Changing a minibinder against a sugar transporter subunit

The starting design is a 78-residue minibinder that meets its target, PTS sugar transporter subunit IIB from Anaerolineae, mainly through its second and third helices.

Starting design: PSEKDFYKGLEKIFDLQFKDMEDMSEEEKKQMKKDYRLFMEKNKGNRELQLKLLRQMLKETDSEEAKKAIEDFIKKFF

Target: MAKKIKIVTVCGCGLGSSLMAAQTIDKIVKEFGLTPKIEASDVGTAKGYASDIIITTTMLKSRVGEVPGTPVLAVKSFMNEDELREVMRPHLEEFKKKHNL

The two are predicted to dock like this:
Amino acid sequence: MAKKIKIVTVCGCGLGSSLMAAQTIDKIVKEFGLTPKIEASDVGTAKGYASDIIITTTMLKSRVGEVPGTPVLAVKSFMNEDELREVMRPHLEEFKKKHNL
Amino acid sequence: PSEKDFYKGLEKIFDLQFKDMEDMSEEEKKQMKKDYRLFMEKNKGNRELQLKLLRQMLKETDSEEAKKAIEDFIKKFF
Repeated sequence: MAKKIKIVTVCGCGLGSSLMAAQTIDKIVKEFGLTPKIEASDVGTAKGYASDIIITTTMLKSRVGEVPGTPVLAVKSFMNEDELREVMRPHLEEFKKKHNL
Repeated sequence: PSEKDFYKGLEKIFDLQFKDMEDMSEEEKKQMKKDYRLFMEKNKGNRELQLKLLRQMLKETDSEEAKKAIEDFIKKFF
């Protein structure tokens, strides 16, 4: 069975921002040879998802807080591919090693 | 319709949407405009994805002025 990496996004503003985040993250995850499952969440419910990574904005990171066992990553913009890729890279590589991918 | 007219129309949509979102700082509004513009630019070859974003914006906006502008924009360019 193909193991999907589960990513939760917290965007905060609506207006299609979660769609933009998902498209960018999907592209990056696939560049690493992984299959993503991307879910959008609000700040209050992000901790309730069983996810491998939580990605939010620098403005919202303190409100999301720390989640034991789950990295909470922050970027200035979900459209900044270079920033997103470099922030995600160590966690995507760790996921690959953990699951022999 | 010209590329200039396309992005001018997109700017109008954002200005109307942000008019009622006084909780957002001017820097946040500016960053979101940049993000939406970049999304549309990067997806020039994917009209379905561009349209999907516009429809999601239409679904999520509470502003009747913005809804009309989005509907008109879709009709004109899509």

The binder surrounds the target's C13–G16 loop and lies against L19, M20 and Q23 in the following helix, also reaching M59, S77, M79 and E81. All structures and binding effects here are computed, not measured, and may be mistaken. Each step alters the best design so far, and only predicted improvements are carried forward.

The binder's E28 rests against the target's M59. Is E28Q worth making? Not for binding, as no difference is expected. Glutamine keeps the contact, which suggests the charge matters little.

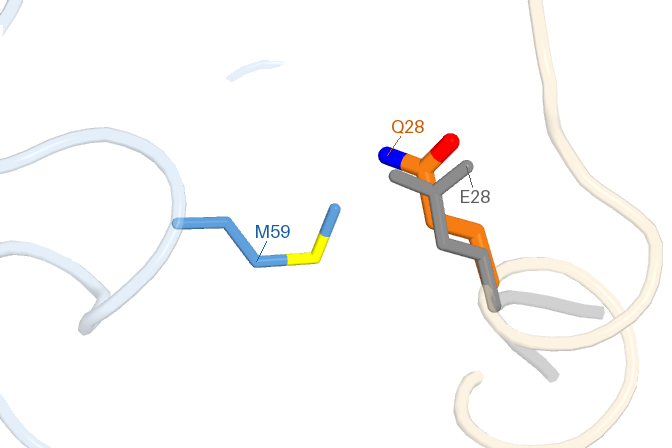
E28Q beside the target's M59, with the old side chain gray, the new one orange and target residues blue. Throughout, dashed lines are the polar contacts of just the one model drawn; the description keeps to bonds found in a majority of the models.

The binder's M32 touches the target's C13. Does M32H help it attach? No, it is predicted to attach about as before. Histidine still meets C13, while the binder's Y36 trades packing against the target's L15 for a hydrogen bond to the G14 backbone, perhaps an even exchange.

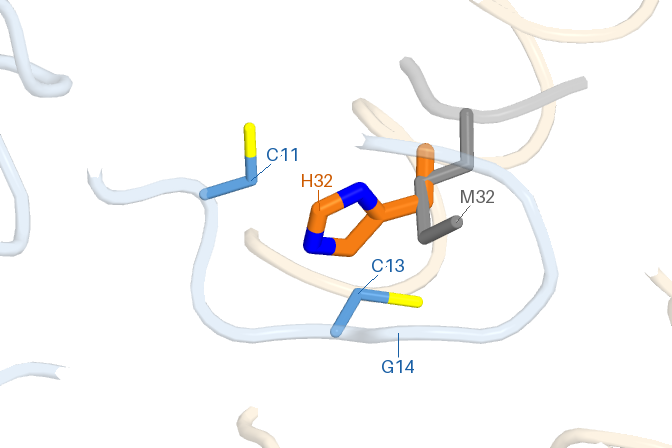
M32H with the target's C11, C13 and G14.

The binder's Y36 hydrogen-bonds to the target's L15 backbone and touches L15 and M20, while its Q56 meets G16. Does the Y36S, Q56S variant lose affinity? No, predicted affinity is preserved. Both serines scarcely reach the target, but new contacts may compensate: the binder's F18, M24 and E27 now meet L15, C13 and M59, respectively.

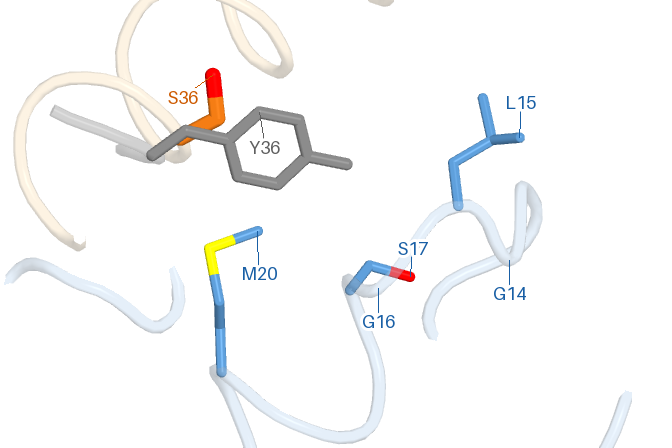
Y36S with the target's G14–S17 and M20.

The binder's Y36 again holds those contacts, and its N43 has no lasting partner on the target. Are Y36H and N43Y worthwhile together? Probably, yes: a gain in binding is predicted, and both are kept. The smaller histidine preserves the hydrogen bond and packing, Y43 reaches the target's Q23, and the binder's M32 and M57 close onto L15. A snugger fit around the loop may help, though neither change can be credited alone.

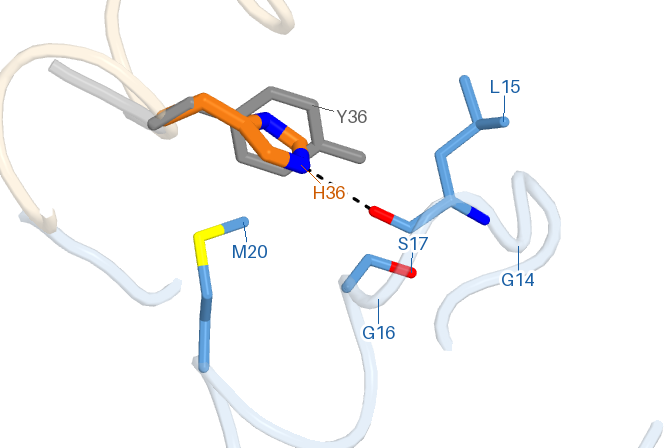
Y36H with the target's G14–S17 and M20.

The binder's M32 now touches the target's C13 and L15. Does it attach better after M32Q? No, about as before in the model. Glutamine keeps C13, although both it and the binder's M57 lose L15. Like histidine earlier, a polar side chain seems tolerated here.

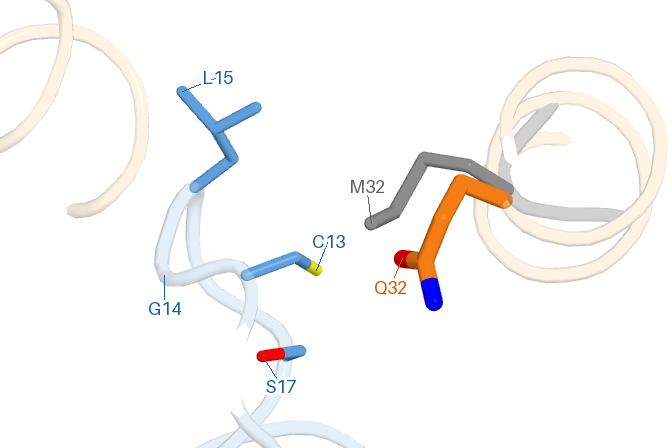
M32Q with the target's C13, G14, L15 and S17.

The binder's K42 forms a salt bridge with the target's E81, though it also lies near the positive K27, and its K52 touches L19. Do K42E and K52P cost affinity? Yes, a loss is predicted. The bridge disappears, P52 only grazes L19, and the binder's H36 loses its hydrogen bond. Charge reversal or proline disturbing the third helix could each be responsible.

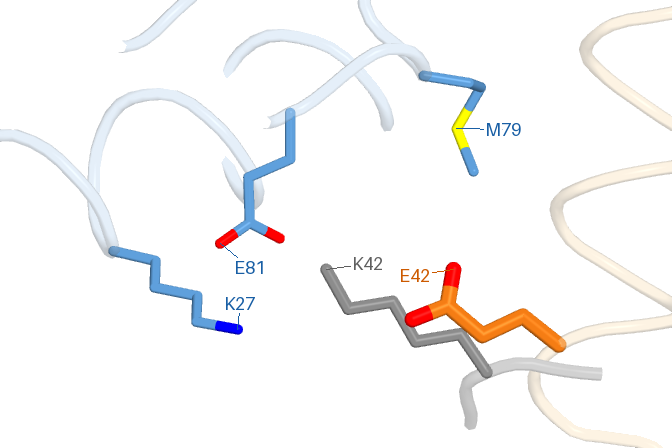
K42E with the target's K27, M79 and E81.

The binder's F14, in the first helix, only brushes the target's L15. Is F14L worth trying? Probably, yes: predicted binding improves, and the change is kept. Leucine makes no lasting target contact, but the binder's F18 now meets L15 and its M21 reaches C13. Removing the ring may let these neighbors settle against the loop.

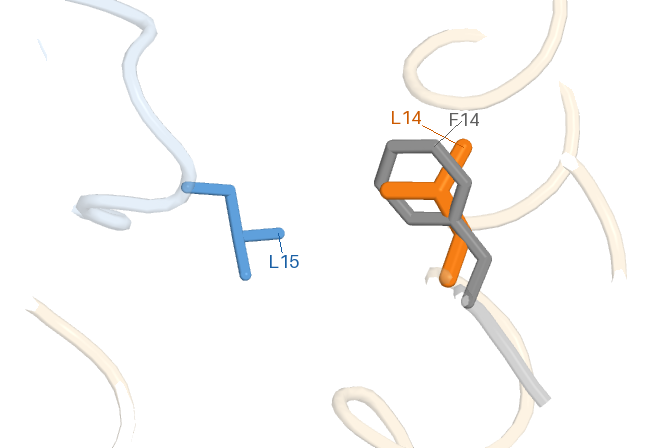
F14L near the target's L15.

The binder's L53 sits against the target's G16 and M20. Does L53F improve attachment? No, it is predicted to attach less well. The ring adds contact with L19, but the binder's F18 and M57 both lose L15. Extra bulk may wedge apart the side chains around that leucine.

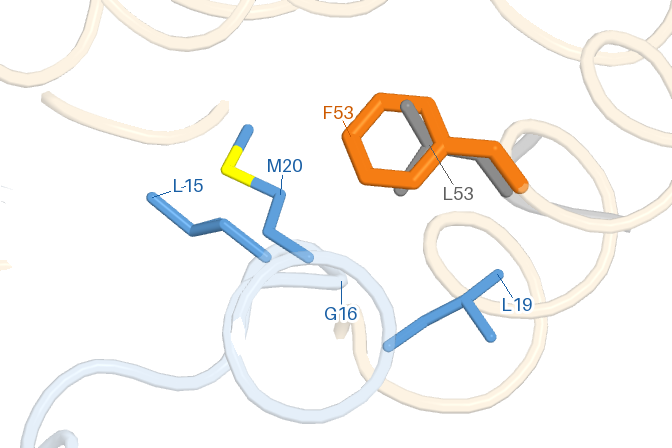
L53F with the target's L15, G16, L19 and M20.

The binder's M21 touches the target's C13 and L15, its Q31 grazes K76 and S77, and its Y43 now only skims Q23. Does the M21Q, Q31N, Y43R variant lose affinity? Yes, according to the prediction. Q21 swaps its packing for a hydrogen bond to the C13 backbone, N31 falls away, and R43 just brushes Q23 and M79. Lost nonpolar cover on L15 is a plausible cause, but the changes cannot be separated.

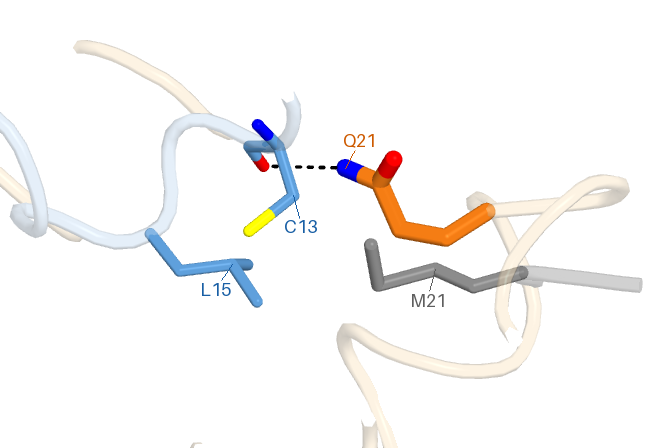
M21Q with the target's C13 and L15.

The binder's L49 lies against the target's Q23. Is L49F worth making? Probably not, since binding is predicted to fall sharply. Phenylalanine hardly reaches Q23, and the binder's F39 loses it too. The ring seems a poor fit for the space these residues share.

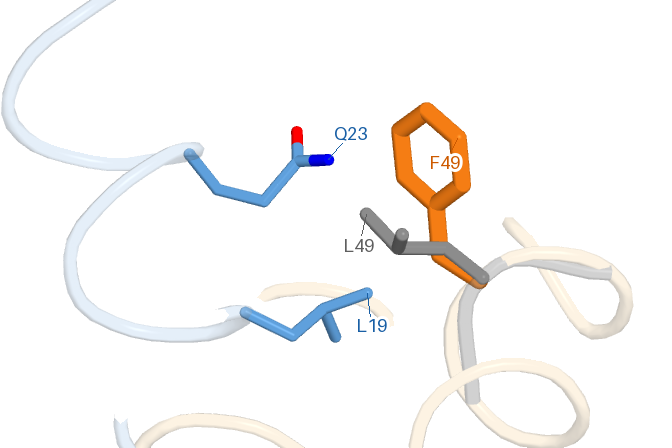
L49F with the target's L19 and Q23.

The binder's F39 spans the target's L19, M20, Q23 and M79. Does it attach better after F39Y? No, less well in the model. Tyrosine hydrogen-bonds to Q23 but loses L19, and the binder's L49 comes off Q23. The added hydroxyl apparently does not repay the packing it disturbs.

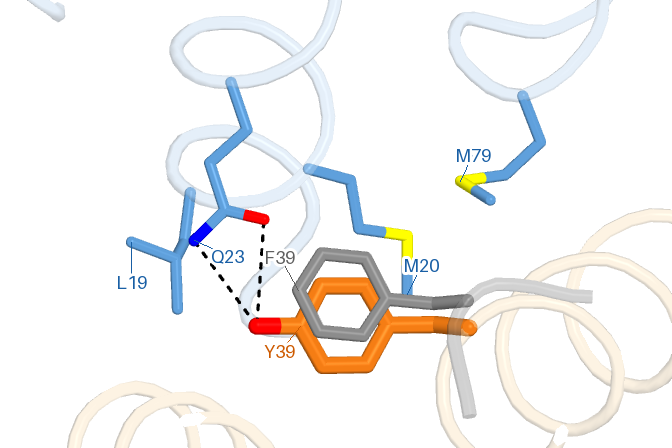
F39Y with the target's L19, M20, Q23 and M79.

The binder's H36 hydrogen-bonds to the target's L15 backbone and touches L15 and M20, while its K42 pairs with E81. Do H36F and K42D reduce affinity? Yes, predicted affinity drops. Phenylalanine keeps the packing but cannot form the hydrogen bond, and aspartate puts a negative charge beside E81. Either could hurt, though repulsion would fit the earlier loss involving K42E.

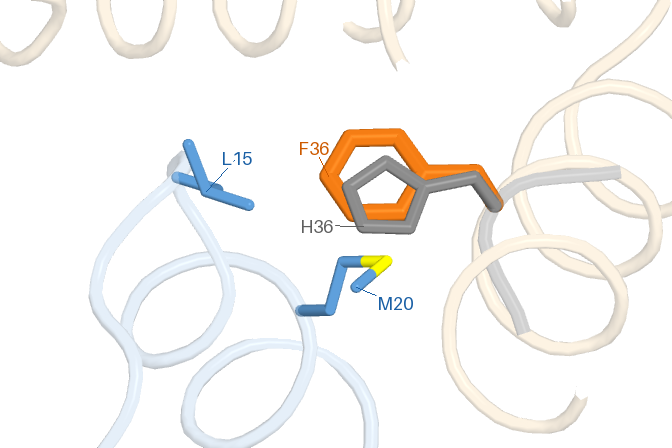
H36F with the target's L15 and M20.

The binder's Q17 touches the target's L15, and its L49 meets Q23. Are Q17M and L49Y worthwhile? Probably not, as a large fall in binding is predicted. M17 retains L15, but Y49 only grazes Q23, and the binder's F39 loses it. This echoes L49F, making the ring at 49 the likelier cause.

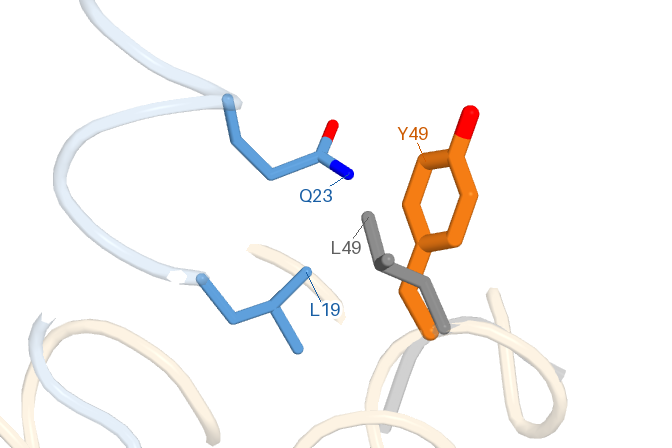
L49Y with the target's L19 and Q23.

The binder's F18 and M57 both press against the target's L15. Do F18Q and M57K help it attach? No, it is predicted to attach far less well. Both replacements make only glancing contact with L15. Polar and charged groups probably shelter a leucine poorly, although each change's share is unknown.

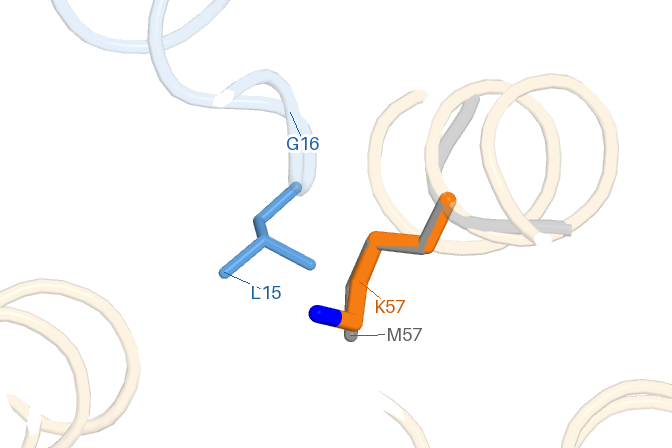
M57K with the target's L15 and G16.

The binder's E27, in the second helix, makes no consistent target contact. Does the E27D variant lose affinity? No, affinity is expected to hold. Aspartate also stays clear of the target, so shortening this acid probably leaves the interface alone.

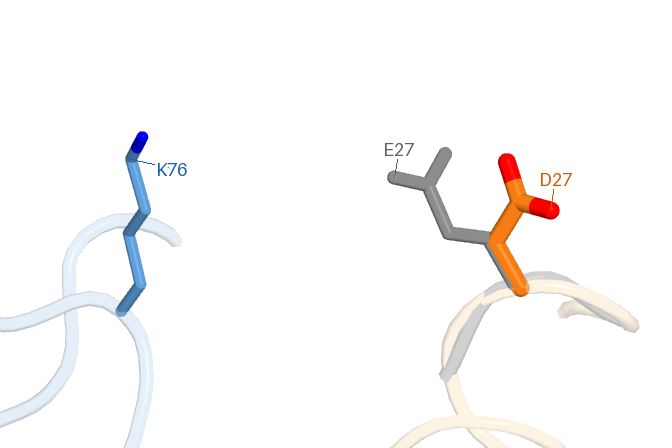
E27D with the target's K76.

The binder's F18 touches the target's L15, its Q31 brushes K76 and S77, and its Q56 meets G16. Are F18M, Q31R and Q56K worth making? Probably, yes: stronger binding is predicted, and all are kept. M18 maintains nonpolar contact with L15, R31 remains marginal, and K56 extends to L19, though the binder's M21 leaves C13. Lysine's long hydrocarbon stem may add useful packing, but no change is tested alone.

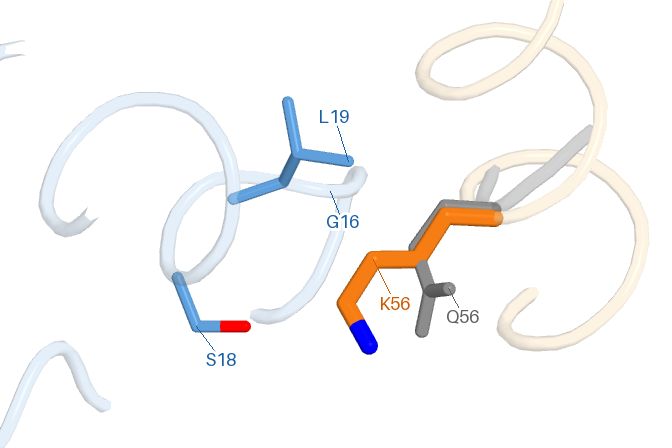
Q56K with the target's G16, S18 and L19.

The best design overall combines F14L, F18M, Q31R, Y36H, N43Y and Q56K. It is predicted to bind far better than the start, with a confidently modelled interface.

Final design: PSEKDFYKGLEKILDLQMKDMEDMSEEEKKRMKKDHRLFMEKYKGNRELQLKLLRKMLKETDSEEAKKAIEDFIKKFF

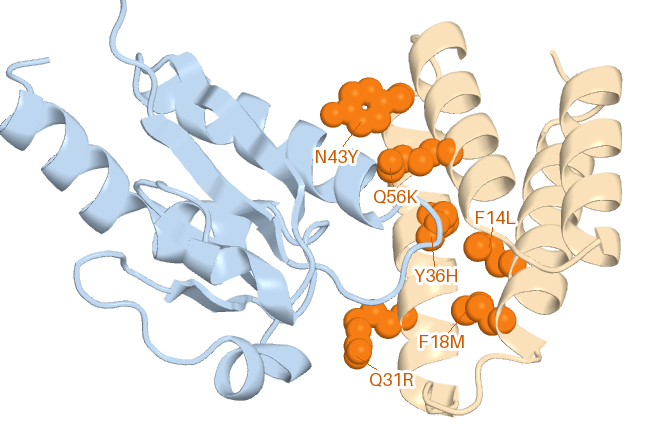
The final complex, with the target pale blue, the binder pale orange and side chains that differ from the start as orange spheres.

The predictions favor a nonpolar cradle for the target's L15, built from methionines at binder positions 18, 21 and 57, with leucine rather than phenylalanine nearby at 14. The binder's H36 and E60 hydrogen-bond to that loop's backbone, and its D35 to the target's S77, though E60 and D35 are never varied. Along the target's L19, M20 and Q23, the predictions favor binder F39, L49 and L53, possibly helped by K56. Lysine at 42 appears to suit the target's E81, while binder positions 27, 28 and 32 tolerate the changes tried.

The clearest things to avoid are rings at 49 and 53 and a hydroxyl on F39. Evidence from combined changes also argues against acids at 42, proline at 52, and polar replacements at 18, 21 and 57.